The target is a phosphoribosyltransferase domain-containing protein from Wolinella succinogenes: MKCLLCGKWSWKVLCPSCLEWLKITPQKRDLGGLVVYSFYDFDEVRECLHSKYAPIGSKVMALLAQKAALYLASHRELKGLGLSGVALDDEPKEGYSHTAIIARAFKMAGIVPVIGALRATHSVKYAGKSLEFRHQNPRGFCFDGSKKIESAVLIDDLVTTGSTMLEAKKVLEREGVEVAFGLSLSDARGLVES

The starting design is a 91-residue minibinder: NEEFKKDVQKIYEQEADTLQKSVDIMNEYNEELEEDDEDDEDYVSEDILIDVQADQLMNAYEEQGGLPFGPATKEEKKELKRLGRKFLASQ

Structure prediction before any mutation:
């Protein structure tokens, strides 16, 4: 097969050279009531994140998430804190759920994934849309009340305005679930602010 | 170049606990997989471990005032990966 980033022939979806250039660069952003931690520079990882719309994206997401999760686990003591990983909609698409793959990887850090806890009732494509559009078109998250979660870590592949994570936080809090912080592979704040 | 190798050797020695944590965490995670299948997309390969350890060393180096102006060169990445493989072999 060919490497997703460089196009050279490779046994892997990301060749060794391209994978080693995707360096973990920890960042955080305060969304006004929710701190979100991210791991990759958006400009370097944007093509990899776009792969979620294709079948081969499952392996790409697994590779990125595994690097981020292993790095986090070796630098933070999160085991035993009762943290549940809640993806911002883990409904499978194209035969897999990219956010479920990410949530499962963060088990390495002591954040126990709770699959199916939060699902969107609306499929909204925010890419290329204004901030006004995002406020007017919420995801309509529905929480599965059968899931026992005391403290949630919100998980997604990308944070932009943060409106989606804040919406999910409100839904969980109404259900009595504390939201500790958010995790995303990357942060595209520059895309929105420019 | 010889300055970089000397500096990261010190970082390598200082970061032994962090490097060990990543090995232990990867092994524990892989052992808990239900299918016990290395082709499972949840399985974490040693290549991922070595890449993570290279990033651990580079980030620690940068925090101590090392490379202020850009990504690691190809030769620097090769040395960081050599140290990660050396650590793994010492297990």
């Amino acid at each position: 097969m060919k490497c997703l980033l460089c196009g050279k022939w490779s046994w892997k979806v990301l060749c060794p050279s391209c994978l080693e250039w995707l360096k973990i660069t920890p960042q955080k952003r305060d969304l006004g009531g929710l701190v979100v931690y991210s791991f990759y520079d958006f400009d370097e990882v944007r093509e990899c994140l776009h792969s979620k719309y294709a079948p081969i994206g499952s392996k790409v997401m697994a590779l990125l998430a595994q690097k981020a999760a292993l790095y986090l686990a070796s630098h933070r003591e999160l085991k035993g804190l009762g943290l549940s990983g809640v993806a911002l909609d883990d409904e499978p698409k194209e035969g897999y759920s990219h956010t479920a793959i990410i949530a499962r990887a963060f088990k390495m850090a002591g954040i126990v994934p709770v699959i199916g806890a939060l699902r969107a009732t609306h499929s909204v494509k925010y890419a290329g849309k204004s901030l006004e559009f995002r406020h007017q078109n919420p995801r309509g998250f529905c929480f599965d009340g059968s899931k026992k979660i005391e403290s949630a870590v919100l998980i997604d592949d990308l944070v932009t305005t943060g409106s989606t994570m804040l919406e999910a936080k409100k839904v969980l809090e109404r259900e009595g679930v504390e939201v500790a912080f958010g995790l995303s592979l990357s942060d595209a704040r520059g895309l929105v602010e420019s | 170049n010889e300055e970089f190798k000397k500096d990261v050797q010190k970082i390598y020695e200082q970061e032994a606990d962090t490097l060990q944590k990543s090995v232990d965490i990867m092994n524990e995670y892989n052992e808990e997989l239900e299918e016990d299948d290395e082709d499972d997309e949840d399985y974490v390969s040693e290549d991922i471990l070595i890449d993570v350890q290279a990033d651990q060393l580079m980030n620690a180096y940068e925090e101590q005032g090392g490379l202020p102006f850009g990504p690691a060169t190809k030769e620097e990445k090769k040395e960081l990966k050599r140290l990660g493989r050396k650590f793994l072999a010492s297990q």

The site centres on a target helix carrying Gln66, Lys67, Leu70, Tyr71, Ser74 and His75, flanked by the Lys23–Pro26 loop and a helix bearing Arg104 and Met108. The binder meets it with helices 1 and 2, the loop between them and a little of helix 3. All structures and binding changes here are computed by a model, not measured. Each variant is compared with its parent, the best design so far.

## Asn59 in helix 2

What does N59P do? It is predicted to be severely damaging, and the parent stays. Binder Asn59 hydrogen-bonds to target Lys23, Tyr71 and the backbone of Ile24, whereas proline makes no lasting contact. Proline cannot donate hydrogen bonds and probably also strains the helix.

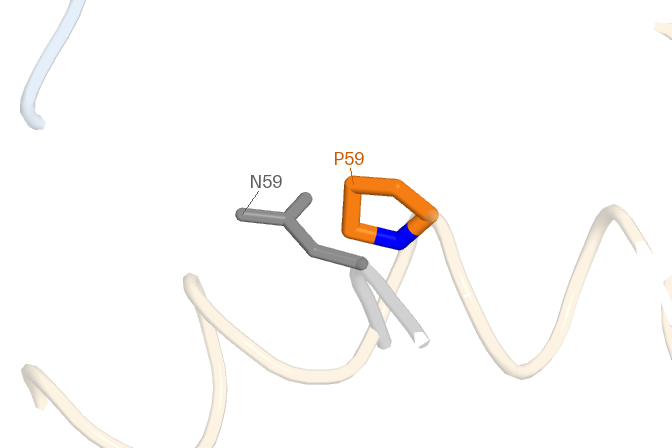
N59P, with the old binder overlaid on the new pose, the old side chain gray and the new orange; target residues, blue in close-ups, are too distant to appear. Throughout, dashed lines are the polar contacts of just the one model drawn; only those that persist from model to model count as bonds in the text.

## Asp42 in the connecting loop

How does D42E fare? It is predicted to be tolerated, with no gain, so Asp42 remains. Both acids bond through their backbone to target Gln66, but the longer glutamate loses the packing and salt bridge with target Arg104. That ion pair seems to add little.

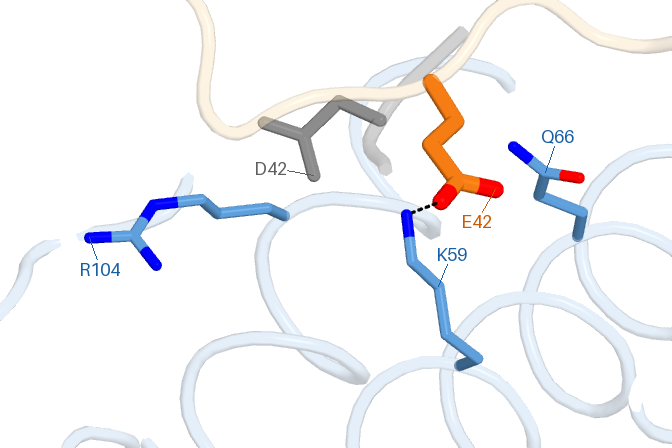
D42E beside target Lys59, Gln66 and Arg104.

## Ser22 in helix 1

What follows from removing a hydroxyl with S22A? Affinity is expected to be about unchanged, and the parent is kept. Serine and alanine both rest against target Leu70, a contact that needs no hydroxyl.

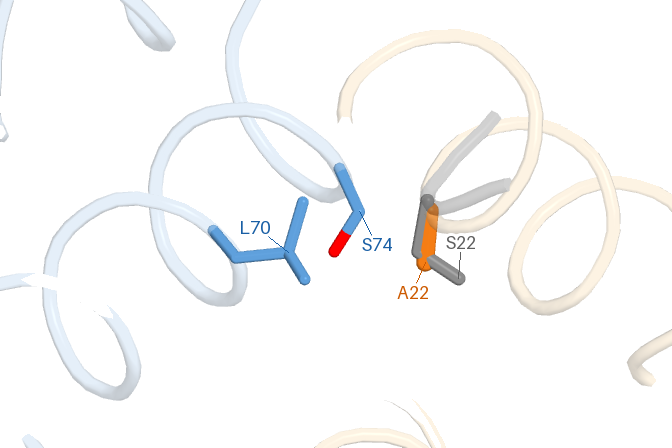
S22A with target Leu70 and Ser74.

## Positions 21, 56 and 58

What happens when K21R in helix 1 joins Q56I and M58H in helix 2? The combination is predicted to stabilize the complex and becomes the parent.

Binder Arg21 keeps lysine's contact with target Ser74 and salt bridge to Glu77, adding hydrogen bonds to the backbones of Ala73 and Arg76. Binder Ile56 gives up glutamine's hydrogen bond to target Ser74 but offers a nonpolar surface to the rings of Tyr71 and His75. Binder His58 lies against target Lys23, as methionine does. The mutations arrive together, so none can take the credit alone.

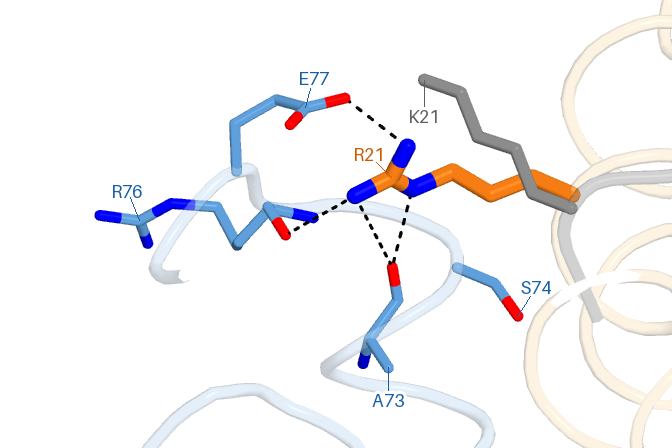
K21R among target Ala73, Ser74, Arg76 and Glu77.

## Asp7 in helix 1

Does D7E change anything? The calculation is indifferent to it, and Asp7 stays. Neither acid holds a contact with the target, and the charge is conserved.

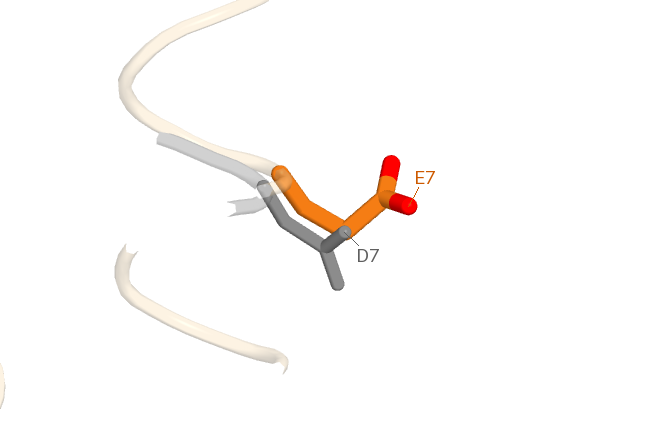
D7E, with no target residue near enough to draw.

## Arg21 in helix 1

How does an aromatic ring, R21Y, compare? It is predicted to be tolerated but is not adopted. Tyrosine still touches target Ser74, while losing arginine's salt bridge to Glu77 and hydrogen bonds to the target backbone. Those bonds appear replaceable, which cautions against crediting them for the earlier gain.

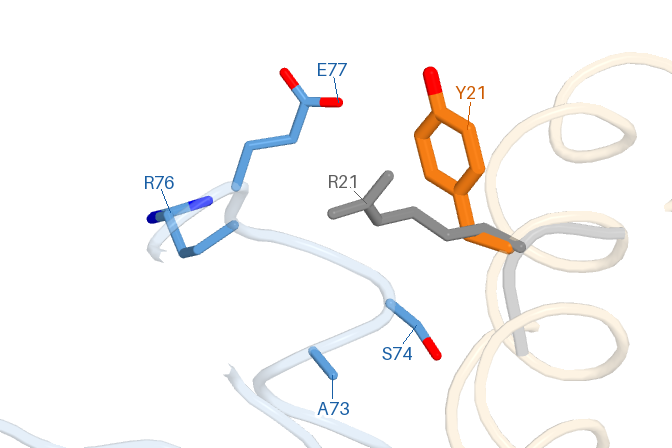
R21Y near target Ala73, Ser74, Arg76 and Glu77.

## Met26 in helix 1

What is the effect of M26S? It is predicted to be neutral, leaving the parent in place. Methionine sits against target Leu70, which the short serine only grazes. Binder Ile25 and Val52 also cover that leucine, perhaps making methionine dispensable.

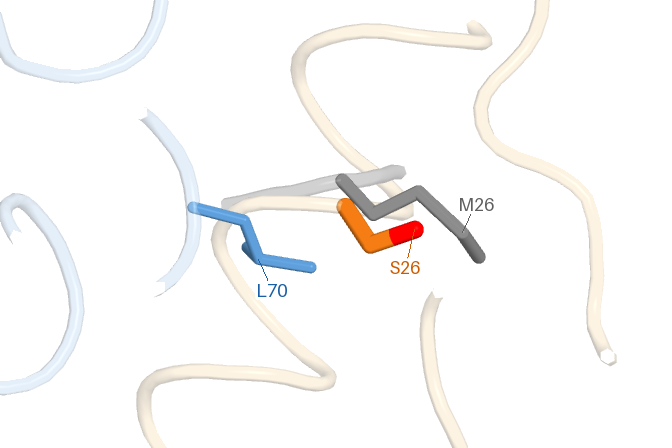
M26S next to target Leu70.

## Phe69 in the loop after helix 2

What does the polar replacement F69Q do? It is expected to enhance affinity and is carried forward. Phenylalanine has no persistent partner on the target, while glutamine meets target Thr25 and hydrogen-bonds to the backbone of Pro26. Binder His58 and the Gly70 backbone also gain hydrogen bonds to target Lys23. The benefit could come from these contacts or from how the loop settles without phenylalanine.

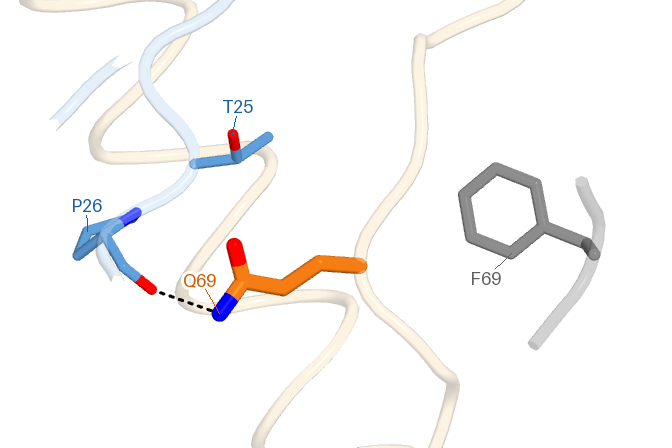
F69Q with target Thr25 and Pro26, the old binder overlaid on the new pose.

## Gln69 in the same loop

What about Q69P? This mutation is predicted to be tolerated, and the parent keeps Gln69. Proline loses the contacts with target Thr25 and Pro26 at no evident cost, so they alone do not explain glutamine's advantage. Removing phenylalanine may matter more.

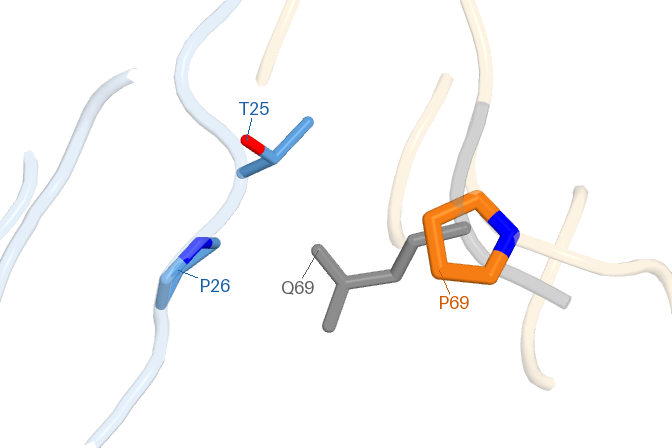
Q69P beside target Thr25 and Pro26.

## Positions 29, 55 and 56

How do Y29F in helix 1 and D55V and I56P in helix 2 fare together? The calculation strongly disfavors them, and the parent stands. The variant cannot be placed reliably on the target, so its contacts are unknown. In the parent, Tyr29 touches target Met108, and Asp55 bonds to target Lys67 and the Ile24 backbone. Valine cannot reproduce those bonds, and Pro56 may distort the helix, but the causes are not separated.

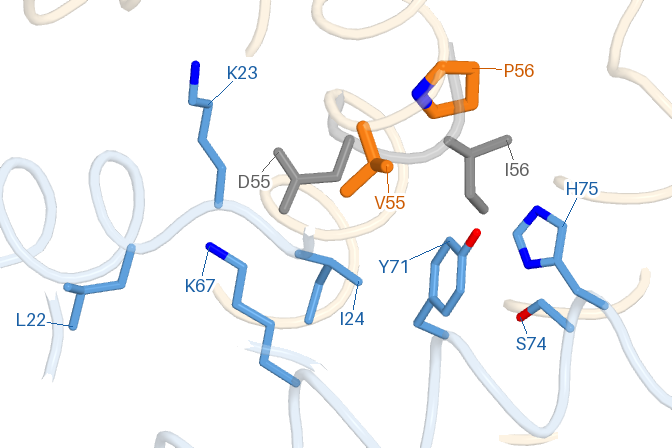
D55V and I56P with target residues including Lys23, Ile24, Lys67, Tyr71 and His75.

## Positions 43, 55 and 56

What comes of combining Y43S in the connecting loop with D55Y and I56L? This set is predicted to destabilize the complex greatly and is discarded. Binder Ser43 loses the backbone hydrogen bond to target Gln66. Binder Tyr55 bonds to the backbone of target Lys23 instead of Ile24 and lacks the Lys67 salt bridge. Binder Leu56 keeps target Tyr71 but trades His75 for Ser74. Any of these could contribute.

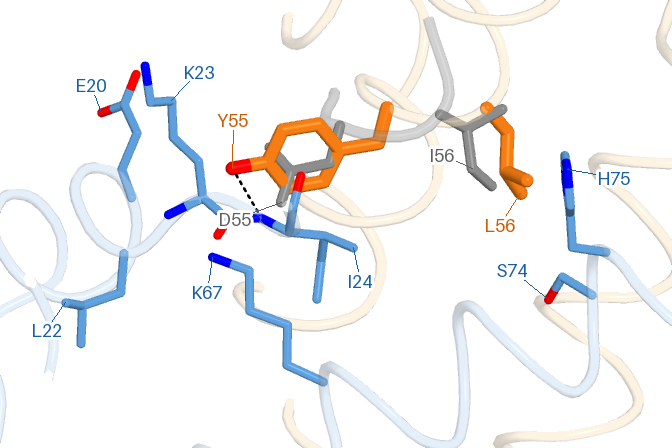
D55Y and I56L with target residues including Lys23, Ile24, Lys67, Ser74 and His75.

## Positions 29, 55 and 70

What do Y29F, D55P and the loop mutation G70S do together? They are expected to reduce affinity sharply, and none is kept. Binder Phe29 extends its contacts beyond target Met108 to Arg104, Ala105 and Lys107. However, binder Pro55 retains none of aspartate's contacts, and Ser70 loses glycine's backbone bond to target Lys23. Broader packing in one place apparently cannot offset the losses elsewhere.

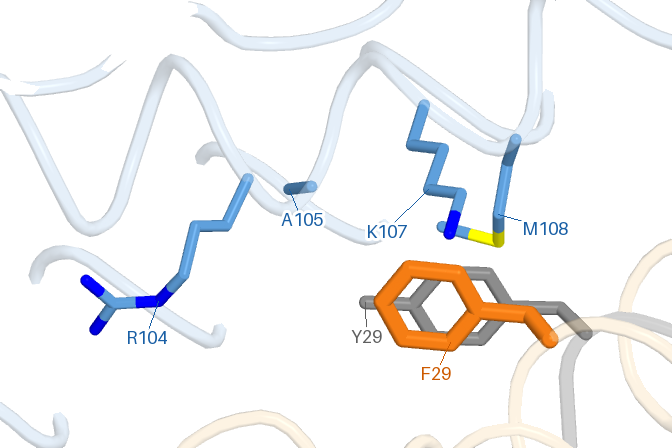
Y29F with target Arg104, Ala105, Lys107 and Met108.

## Positions 21, 26 and 55

How does a variant with R21T, M26Y and D55Y compare? It is predicted to be highly damaging, so the parent remains. The binder shifts on the target, with Thr21 and Tyr26 losing the contacts of the residues they replace. Binder Tyr55 leaves aspartate's partners and only brushes the target's own Ile56. With the whole pose altered, blame is hard to assign.

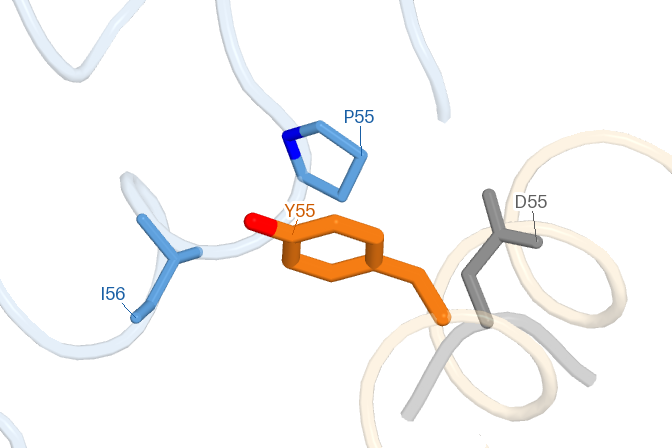
D55Y near target Pro55 and Ile56, the old binder overlaid on the new pose.

## Tyrosine at position 55

What does D55Y do alone? It is disfavored by the calculation and not adopted. The ring still lies against target Ile24 and Tyr71, but the hydrogen bond to the Ile24 backbone, the Lys67 salt bridge and the Lys23 contact disappear. Bulk seems a poor substitute for a well-placed carboxylate. Both combinations containing D55Y fare worse still, suggesting that their other mutations add to the harm.

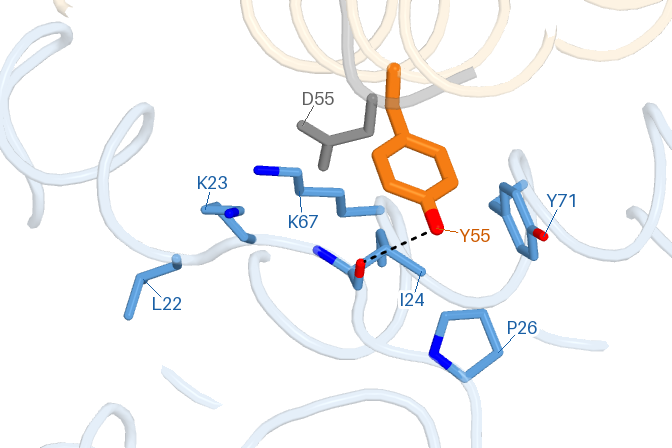
D55Y among target Leu22, Lys23, Ile24, Pro26, Lys67 and Tyr71.

## Proline at position 55

And D55P alone? A large destabilization of the complex is predicted, so Asp55 stays. Of aspartate's contacts, proline keeps only the packing against target Ile24. Its penalty exceeds tyrosine's, plausibly because it disturbs helix 2 as well as removing the polar bonds. This mutation could by itself account for the result with Y29F and G70S.

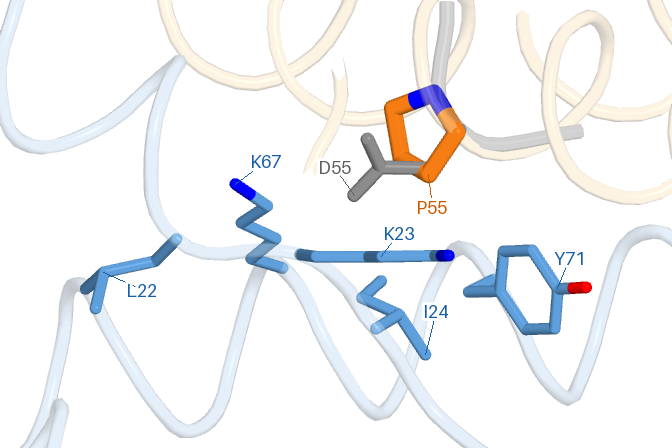
D55P among target Leu22, Lys23, Ile24, Lys67 and Tyr71.

## Val52 in helix 2

How does a larger hydrophobic side chain, V52F, fare? It is expected to reduce affinity and is set aside. Phenylalanine keeps valine's contacts with target Lys67, Leu70 and Tyr71 and reaches Ser74. Helix 2 gains contacts with target Trp21, but binder Thr18 parts from target Ser74 and His75, and binder Arg21 loses its bond to the target's Arg76 backbone. The ring may be crowding helix 1 away.

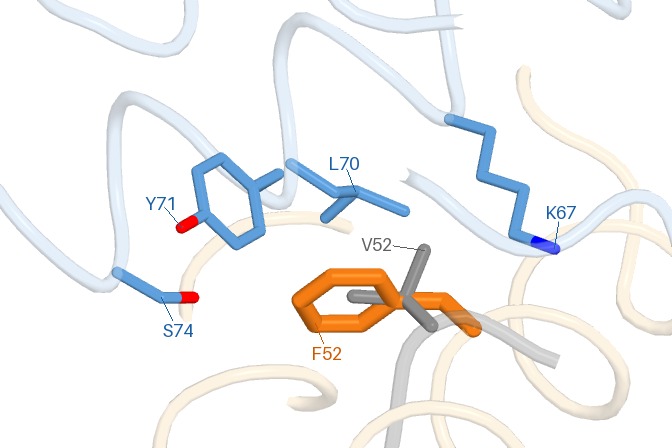
V52F with target Lys67, Leu70, Tyr71 and Ser74.

## Asp51 in helix 2

What is the effect of D51L? It is predicted to be damaging, and the parent is retained. The parent's Asp51 rests against target Lys67, whereas leucine meets target Leu19 and Glu20. Binder His58 also loses its hydrogen bond to target Lys23. Negative charge near Lys67 may help, although Asp51 forms no modelled salt bridge.

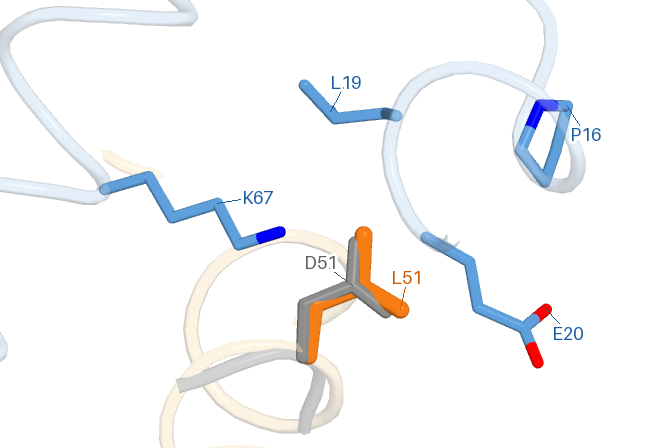
D51L near target Pro16, Leu19, Glu20 and Lys67.

## Lys81 in helix 3

What does K81R do? The exchange is predicted to be tolerated without benefit, so Lys81 stays. Either side chain lies against target Glu20 and forms a salt bridge with it, suggesting that both positive groups serve equally well.

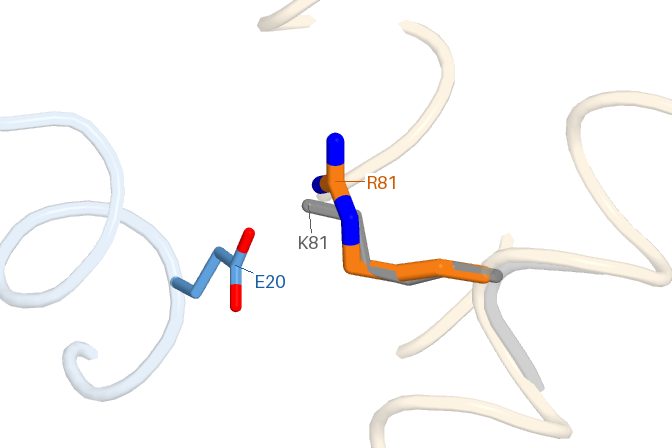
K81R beside target Glu20.

## The resulting design

The best design carries K21R, Q56I, M58H and F69Q, and the calculation strongly favors it over the start, with a confidently predicted interface: NEEFKKDVQKIYEQEADTLQRSVDIMNEYNEELEEDDEDDEDYVSEDILIDVQADILHNAYEEQGGLPQGPATKEEKKELKRLGRKFLASQ

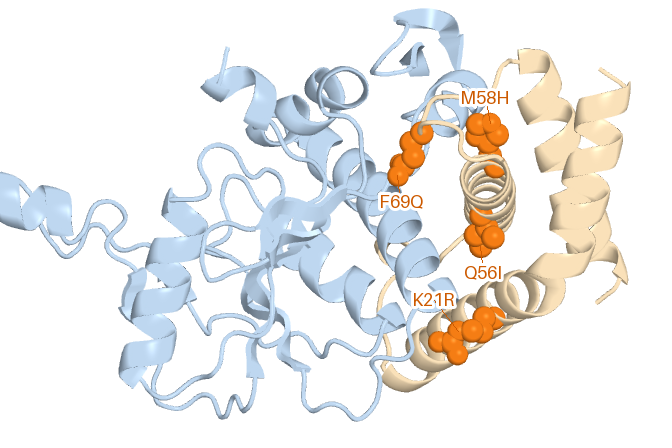
The final complex, with the target pale blue, the binder pale orange and the side chains that differ from the start as orange spheres.

## What this target wants

The predictions favor an intact helix 2 with polar side chains facing target Lys23, Ile24, Lys67 and Tyr71. Binder Asp55 has the clearest support, pairing a salt bridge with a hydrogen bond to the target backbone. Aspartate is preferred to leucine at position 51, and compact valine to phenylalanine at 52. Asn59 shares the polar network, though its only comparison is with proline.

Around this core, the calculation favors binder Arg21, Ile56 and His58 as a set, and glutamine or proline over phenylalanine at 69. It accepts the single mutations tried at 7, 22, 26, 42 and 81, as well as tyrosine at 21. The changes it disfavors are proline at 55 or 59, the uncharged replacements tried at 51 and 55, and an aromatic ring at 52, even when they bring new contacts.